Designing a minibinder against a GYD domain-containing protein

A proline set within a helix was the most distinctive residue of the site on this target, a GYD domain-containing protein from Acidimicrobiales. Around it lay a largely helical surface of aliphatic and polar side chains. All structures and binding effects described here came from computation, not from experiment.

Target sequence: MPKAVMFGKYSTEAWKGAVEQGATARETQVRALFESLGASLDGFYMLPGGDWDFMLMVDVPGADTLAAVKKAVSPTGAVVAQDTRVIMTAAEFDASGSGSYNAPNG

Starting binder, 75 residues: MSREEKRRIAEDFARVLLRDFKGEAFDEEVARGGELAEAVEDLADRVFEVIEERGPEAAARGSPILAEVVRRHRQ

Folding the sequences together gives this model.
């Protein structure tokens, strides 16, 4: 199952809500969203510095799941910016494309 | 569980979840029928497909919010 990392930035209103409810409640909501679409939330992190407010890692069945999440959340206004990247393990990277046991000895 | 019950579960879940993201203005904005109302319907459609394919218990695994909605509809 492909992995993605998503960085996001909250609106002022969404920050107020996150402080009032707690970041753990926001993680629960984010987990519910991804799980309801067949994905799995691996981690959710609040970012105390930099341009982003949170980062999450997720296993998704495909890019359409990431699009569905964006379509669901964007109209709420809670996330005003995001940067989502598909990521691979090193082994997955090495295995992409054609591989052969005829590979050179070294 | 009937197809109609699964649809209602998916719709209730989508409303609960997006209300949590939107906040207090959710009901008013959904009543207007704009982009937020469309997002609720679209999310419900996608969740409904997952419930249809996997069943309500499997779809609720790892999702306490969906699990609670399923539980309420069984009463």
């Amino acid at each position: 199952m492909p992995k993605a990392v998503m960085f996001g930035k909250y609106s002022t209103e969404a920050w107020k809500g996150a402080v009032e409810q707690g970041a753990t409640a926001r993680e629960t909501q984010v987990r519910a969203l991804f799980e309801s679409l067949g994905a799995s939330l691996d981690g959710f992190y609040m970012l105390p510095g930099g341009d982003w407010d949170f980062m999450l890692m997720v296993d998704v069945p495909g890019a359409d799941t990431l699009a569905a999440v964006k379509k669901a959340v964007s109209p709420t206004g809670a996330v005003v910016a995001q940067d989502t990247r598909v990521i691979m393990t090193a082994a997955e990277f090495d295995a992409s494309g054609s591989g052969s046991y005829n590979a050179p000895n070294g | 569980m009937s197809r109609e019950e699964k649809r209602r579960i998916a719709e209730d879940f989508a409303r609960v979840l997006l209300r949590d993201f939107k906040g207090e203005a959710f009901d008013e904005e959904v009543a207007r029928g704009g982009e937020l109302a469309e997002a609720v319907e679209d999310l419900a459609d996608r969740v409904f497909e997952v419930i249809e394919e996997r069943g309500p218990e499997a779809a609720a695994r790892g999702s306490p919010i969906l699990a609670e909605v399923v539980r309420r509809h069984r009463q």

The binder's helices 1 and 3 supplied most of the starting interface, reaching from target Q29 and L33 to T76 and that proline, P75. Each mutant carried two substitutions in the binder and was compared with the working design, the best one up to that point.

1. L17F and K22Y, both in helix 1, were predicted to diminish binding greatly. L17 had rested against target Q29 and L33, and K22 against target T76, but the mutant could not be placed reliably on the target. Either bulky ring may have crowded the helix away from the surface. The starting sequence remained the working design.

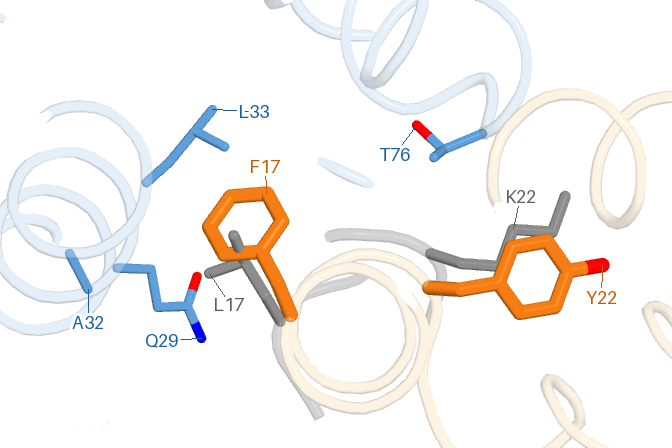
L17F and K22Y beside target Q29, A32, L33 and T76, with old side chains in gray, new ones in orange and target residues in blue. These views use one predicted model apiece and draw its polar contacts as dashes; only those that persist from model to model count as bonds in the text.

2. With R46H in helix 3 and I65L in helix 5, predicted affinity decreased. H46 still met target L37 and A68, as the arginine had, and L65 still met target A32. The unchanged contacts did not explain the decline, and neither substitution was kept.

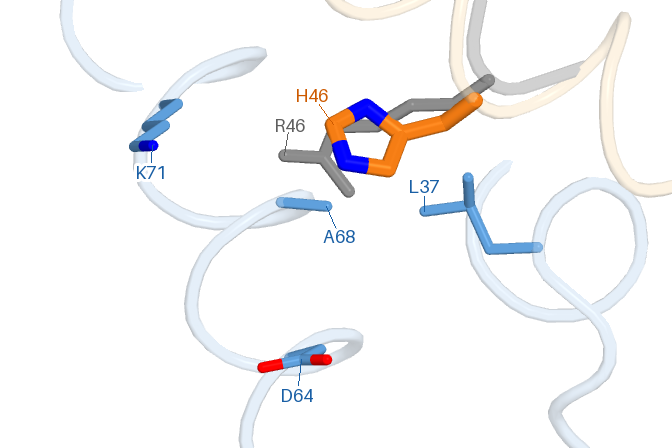
R46H near target L37, D64, A68 and K71.

3. The helix 3 pair L43A and R54E was predicted to destabilize the complex severely. L43 had sat among target L33, L37 and A72, whereas R54 only grazed target G38. No dependable binding mode remained. Shrinking leucine to alanine plausibly left a gap in this hydrophobic patch, although the charge reversal could have contributed.

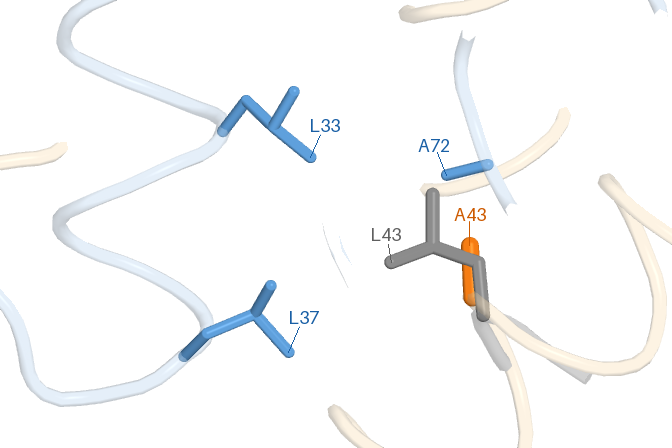
L43A, overlaid on the working design's pose, with target L33, L37 and A72.

4. A mutant combining L18E in helix 1 with S63E in a loop was predicted to bind far more weakly. L18 had covered target A72 and T76, and S63 had brushed target A32 and E35. The mutant's position was too uncertain to show contacts. One new carboxylate probably faced a poorly solvated patch, while the other risked repulsion from target E35.

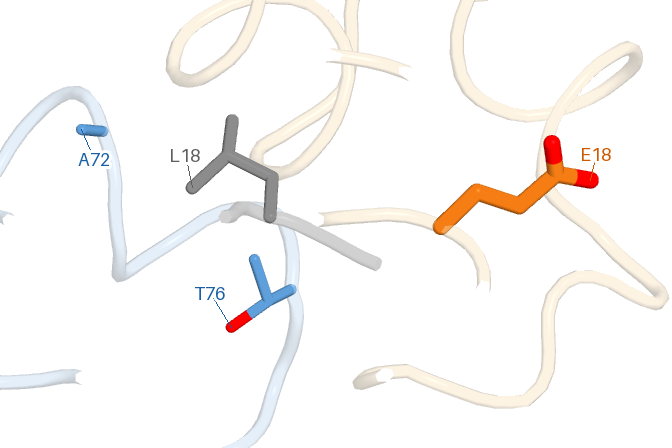
L18E, overlaid on the working design's pose, with target A72 and T76.

5. Predicted affinity decreased with R46V in helix 3 and R61E in a loop. V46 kept target L37 but no longer reached target A68, and binder V50 also lost touch with L37. Residue 61 stayed in marginal contact with target E35. A short side chain at 46 seemed to cover less surface, and the added acid may have been unwelcome near E35.

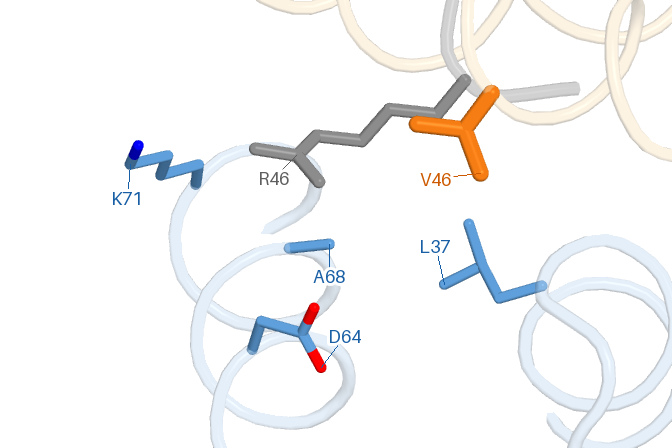
R46V near target L37, D64, A68 and K71.

6. F13Y together with L17F, both in helix 1, was predicted to diminish binding sharply. F13 had lain against target A32 and S36, and L17 against target Q29 and L33; the mutant found no convincing placement. Sharing L17F with mutant 1, it suggested that a ring fitted poorly at 17, though that substitution was never tested alone.

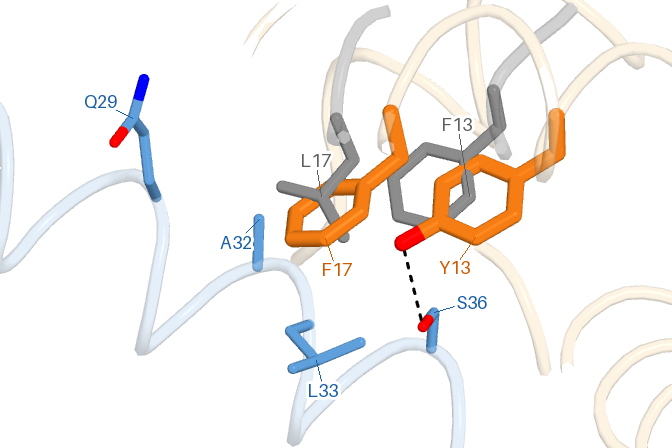
F13Y and L17F beside target Q29, A32, L33 and S36.

7. D20F in helix 1 and S63N in the loop were predicted to boost binding greatly. D20 had touched only target Q29, while F20 also spread over target Q21 and R26. An aromatic ring can lie against the aliphatic stems and flat ends of such long polar side chains. N63 turned a glancing approach to target A32 and E35 into close contact and hydrogen-bonded to the A32 backbone. Either or both could have produced the gain, and this mutant became the working design.

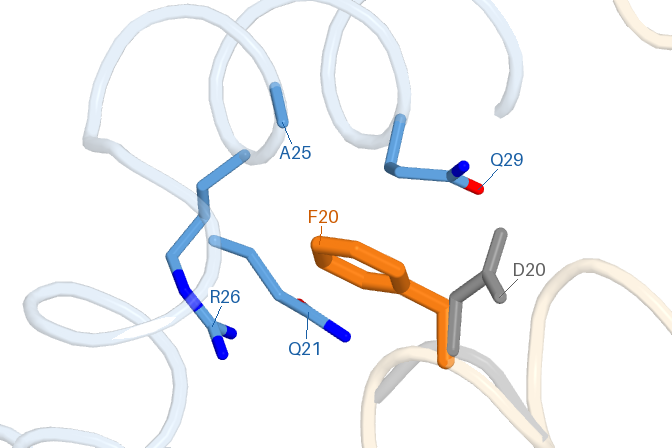
D20F among target Q21, A25, R26 and Q29.

8. Introducing L17R in helix 1 and V50E in helix 3 was predicted to destabilize the complex severely. L17 had contacted target Q29 and L33, and V50 target L37, but no trustworthy arrangement emerged for the mutant. Both substitutions put a charge beside a target leucine, where shedding water would probably be costly.

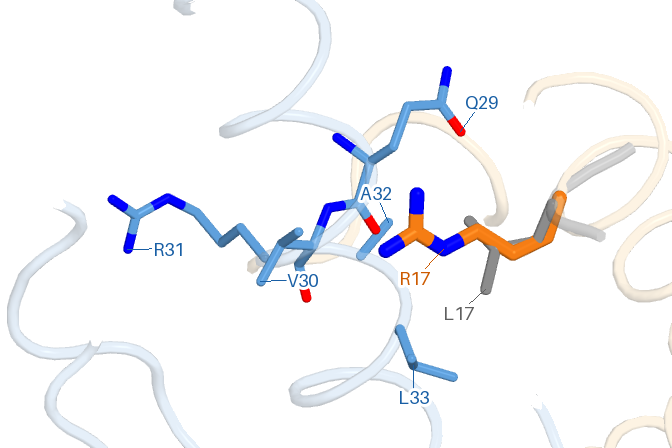
L17R, overlaid on the working design's pose, with target Q29, V30, R31, A32 and L33.

9. The mutant with F13P in helix 1 and I65V in helix 5 was predicted to bind more weakly. P13 gave up phenylalanine's contacts with target A32 and S36, while V65 kept target A32 but lost T28 and Q29. Binder R46 also left target A68. In return, binder L17 reached target A32, and binder R54 and N63 hydrogen-bonded to the target's G38 backbone and S36, respectively. These gains apparently did not offset the lost packing or proline's likely strain on the helix.

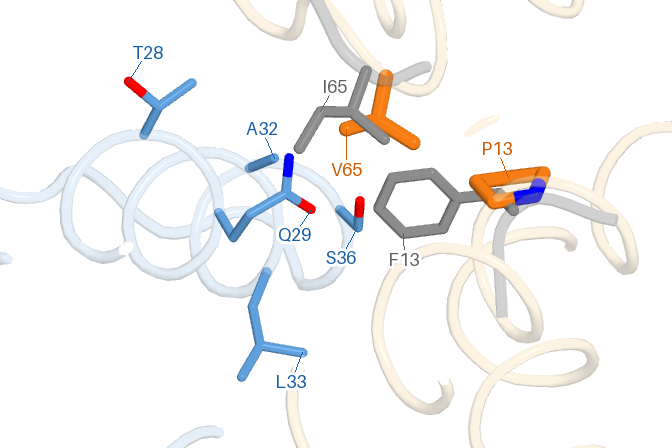
I65V and F13P beside target T28, Q29, A32, L33 and S36.

10. For L18E with F21L, both in helix 1, predicted affinity decreased steeply. L18 had covered target A72 and T76, and F21 had bridged target Q29, V30 and T76. The model could not settle on a bound position. As in mutant 4, glutamate may have been unsuited to 18, and leucine was perhaps too small to span what the ring had.

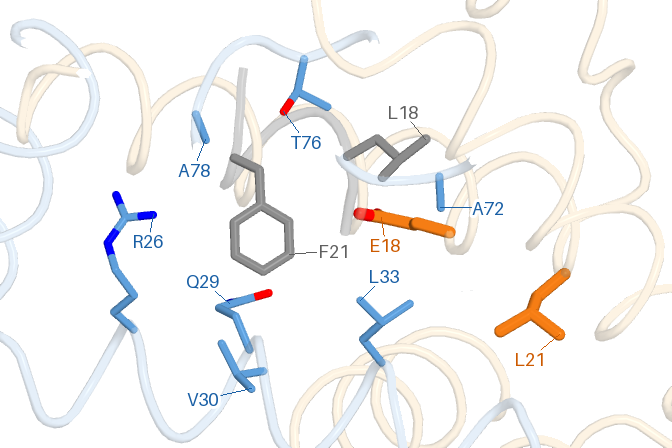
F21L and L18E, overlaid on the working design's pose, with target Q29, V30, L33, A72, T76 and A78.

11. K22Y in helix 1, paired with N63F in the loop, was predicted to diminish binding greatly. K22 had leaned on target T76, and N63 had met target A32 and E35; the mutant's placement was unresolved. Phenylalanine's side chain could not supply asparagine's hydrogen bond to the A32 backbone, but K22Y, also present in mutant 1, was an equally possible cause.

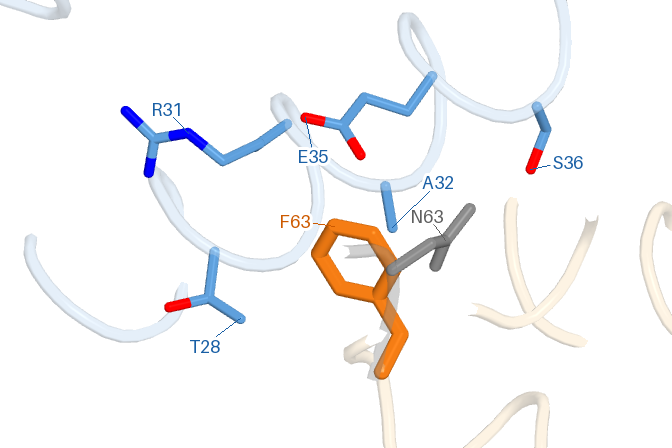
N63F near target T28, R31, A32, E35 and S36.

12. Combining F20I in helix 1 with N63F gave a mutant predicted to bind much more weakly. I20 retained target Q29 but lost Q21 and R26. F63 lay against target E35 and S36, without the hydrogen bond to A32, and binder I65 lost target Q29. Both gains of mutant 7 were thus undone, suggesting that hydrophobicity alone could not replace a broad ring at 20 or an amide at 63.

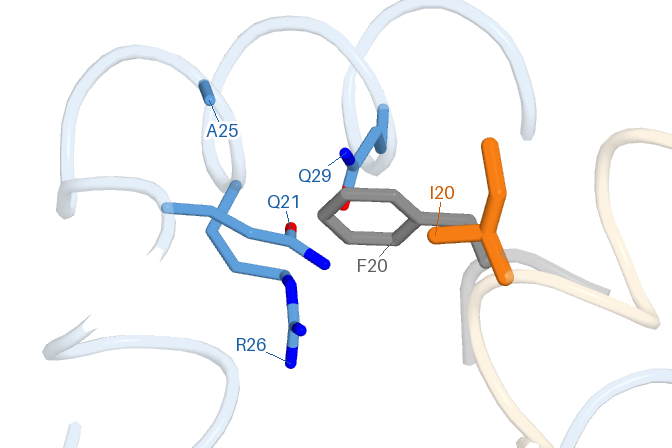
F20I among target Q21, A25, R26 and Q29.

13. L43H and V47I, a turn apart in helix 3, were predicted to destabilize the complex. H43 kept target L37 and gained a hydrogen bond to target S36, but let go of L33 and A72. I47 touched target S36 as valine had, while binder V50 lost target L37. The polar contact seemed a poor trade for leucine's hydrophobic fit.

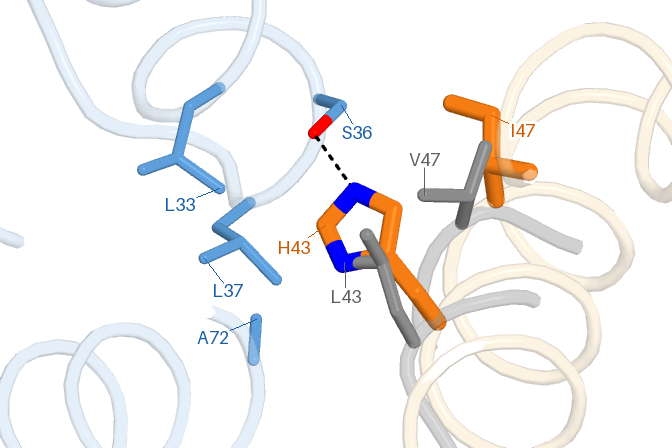
L43H and V47I beside target L33, S36, L37 and A72.

14. With L18F in helix 1 and L43K in helix 3, predicted affinity decreased dramatically. The two leucines had converged on target A72, with L18 also reaching target T76 and L43 reaching target L33 and L37. No credible complex was obtained. A ring may have overfilled one space, and lysine would have brought a charge into the other.

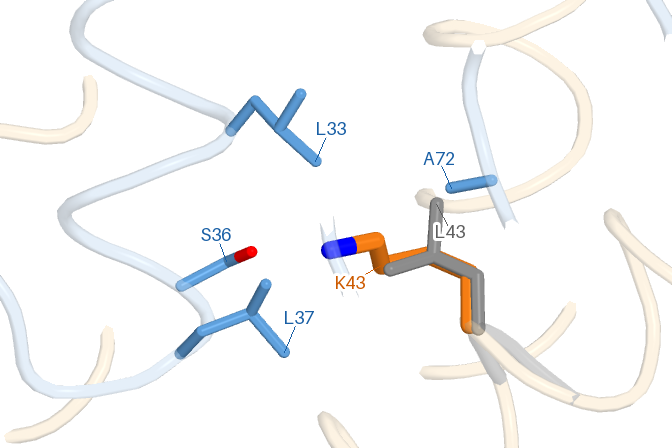
L43K, overlaid on the working design's pose, with target L33, S36, L37 and A72.

15. F20H in helix 1, also paired with L43K, was predicted to diminish binding severely. F20 had covered target Q21, R26 and Q29, and L43 the patch around target L33, but the mutant could not be positioned with confidence. Because L43K was shared with mutant 14, little could be inferred about histidine at 20.

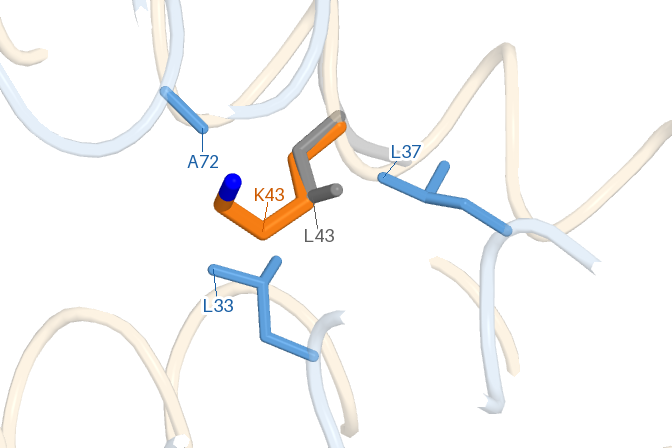
L43K, overlaid on the working design's pose, with target L33, L37 and A72.

16. A mutant carrying A39M and V47H in helix 3 was predicted to bind far more weakly. A39 had sat against target P75, and V47 against target S36. The mutant had no well-defined position on the target. Both side chains grew, so crowding was plausible, especially where alanine's methyl group had met the rigid proline ring.

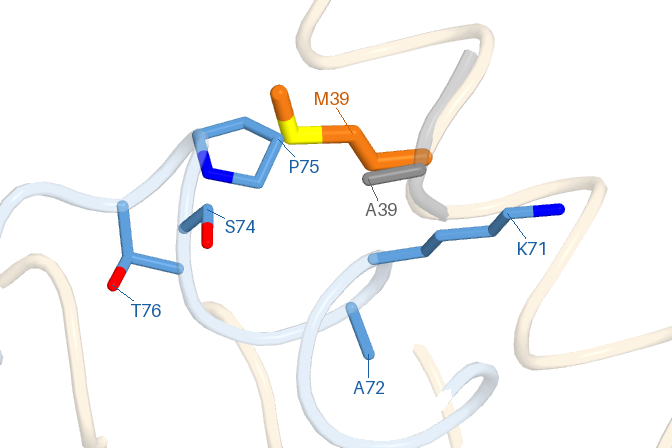
A39M, overlaid on the working design's pose, with target K71, A72, S74, P75 and T76.

17. R46A and V50L, both in helix 3, were predicted to destabilize the complex greatly. In the working design, R46 lay along target L37 and A68 and formed a salt bridge with target D64; A46 only skimmed L37. L50 met target S36 instead of L37. Binder F20 also lost target Q21 and R26, and binder L43 lost target A72, suggesting that the whole binder had shifted.

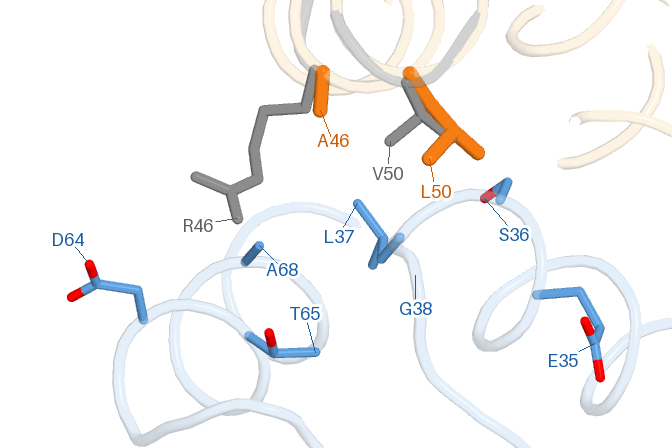
R46A and V50L near target E35, S36, L37, G38, D64 and A68.

18. F13I in helix 1 and A60F in helix 4 were predicted to boost binding. F13 had contacted target A32 and S36, whereas I13 merely brushed S36. F60 settled against S36, where alanine had made no lasting contact, so the new ring may have taken over from the old one. Binder L17 and L66 gained target A32, L17 lost target Q29, and binder N63 moved its hydrogen bond from the A32 backbone to target E35. Both substitutions were carried forward, their separate contributions unknown.

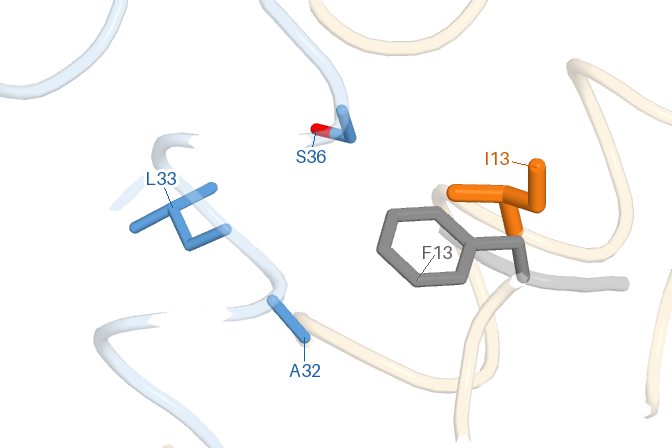
F13I beside target A32, L33 and S36.

Mutant 18 was the best design overall. It carried F13I, D20F, A60F and S63N, had a confidently modelled interface, and was predicted to bind far more tightly than the start.

Final binder: MSREEKRRIAEDIARVLLRFFKGEAFDEEVARGGELAEAVEDLADRVFEVIEERGPEAAFRGNPILAEVVRRHRQ

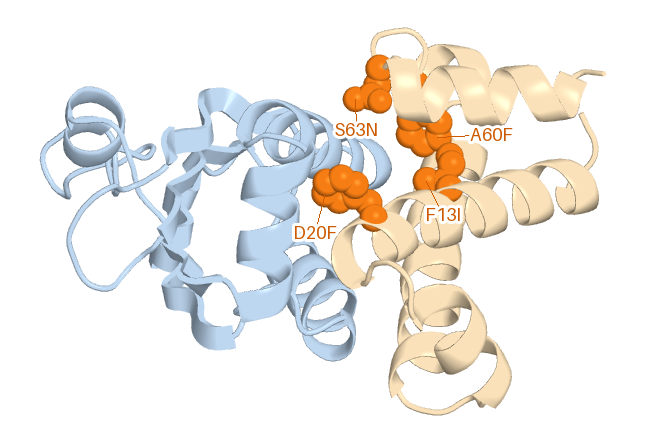
The final complex, with the target in pale blue, the binder in pale orange and side chains that differ from the start as orange spheres.

Since substitutions always came in pairs, preferences at single positions remained inferences. The predictions favored a hydrophobic center: binder leucines at 17, 18 and 43 and phenylalanine at 21, together covering target L33, L37, A72 and T76. Around it they favored compact A39 against target P75, V47 and V50 along target S36 and L37, K22 at target T76, and I65 beside target T28, Q29 and A32.

At the edges, they favored phenylalanine at binder position 20 across target Q21, R26 and Q29, and a ring near target S36, finally supplied by F60 alongside I13. The preferred polar residues were binder N63, hydrogen-bonding to target A32 or E35, and binder R46, long enough to cross target L37 and A68 and pair with D64.

The predictions argued against charges at binder positions 17, 18, 43 and 50, rings at 17, 18, 22 and 63, smaller side chains at 20, 21, 43 and 46, added bulk at 39 and 47, and proline at 13. What they favored overall was a close-fitting hydrophobic center left intact, with new contacts added at its rim.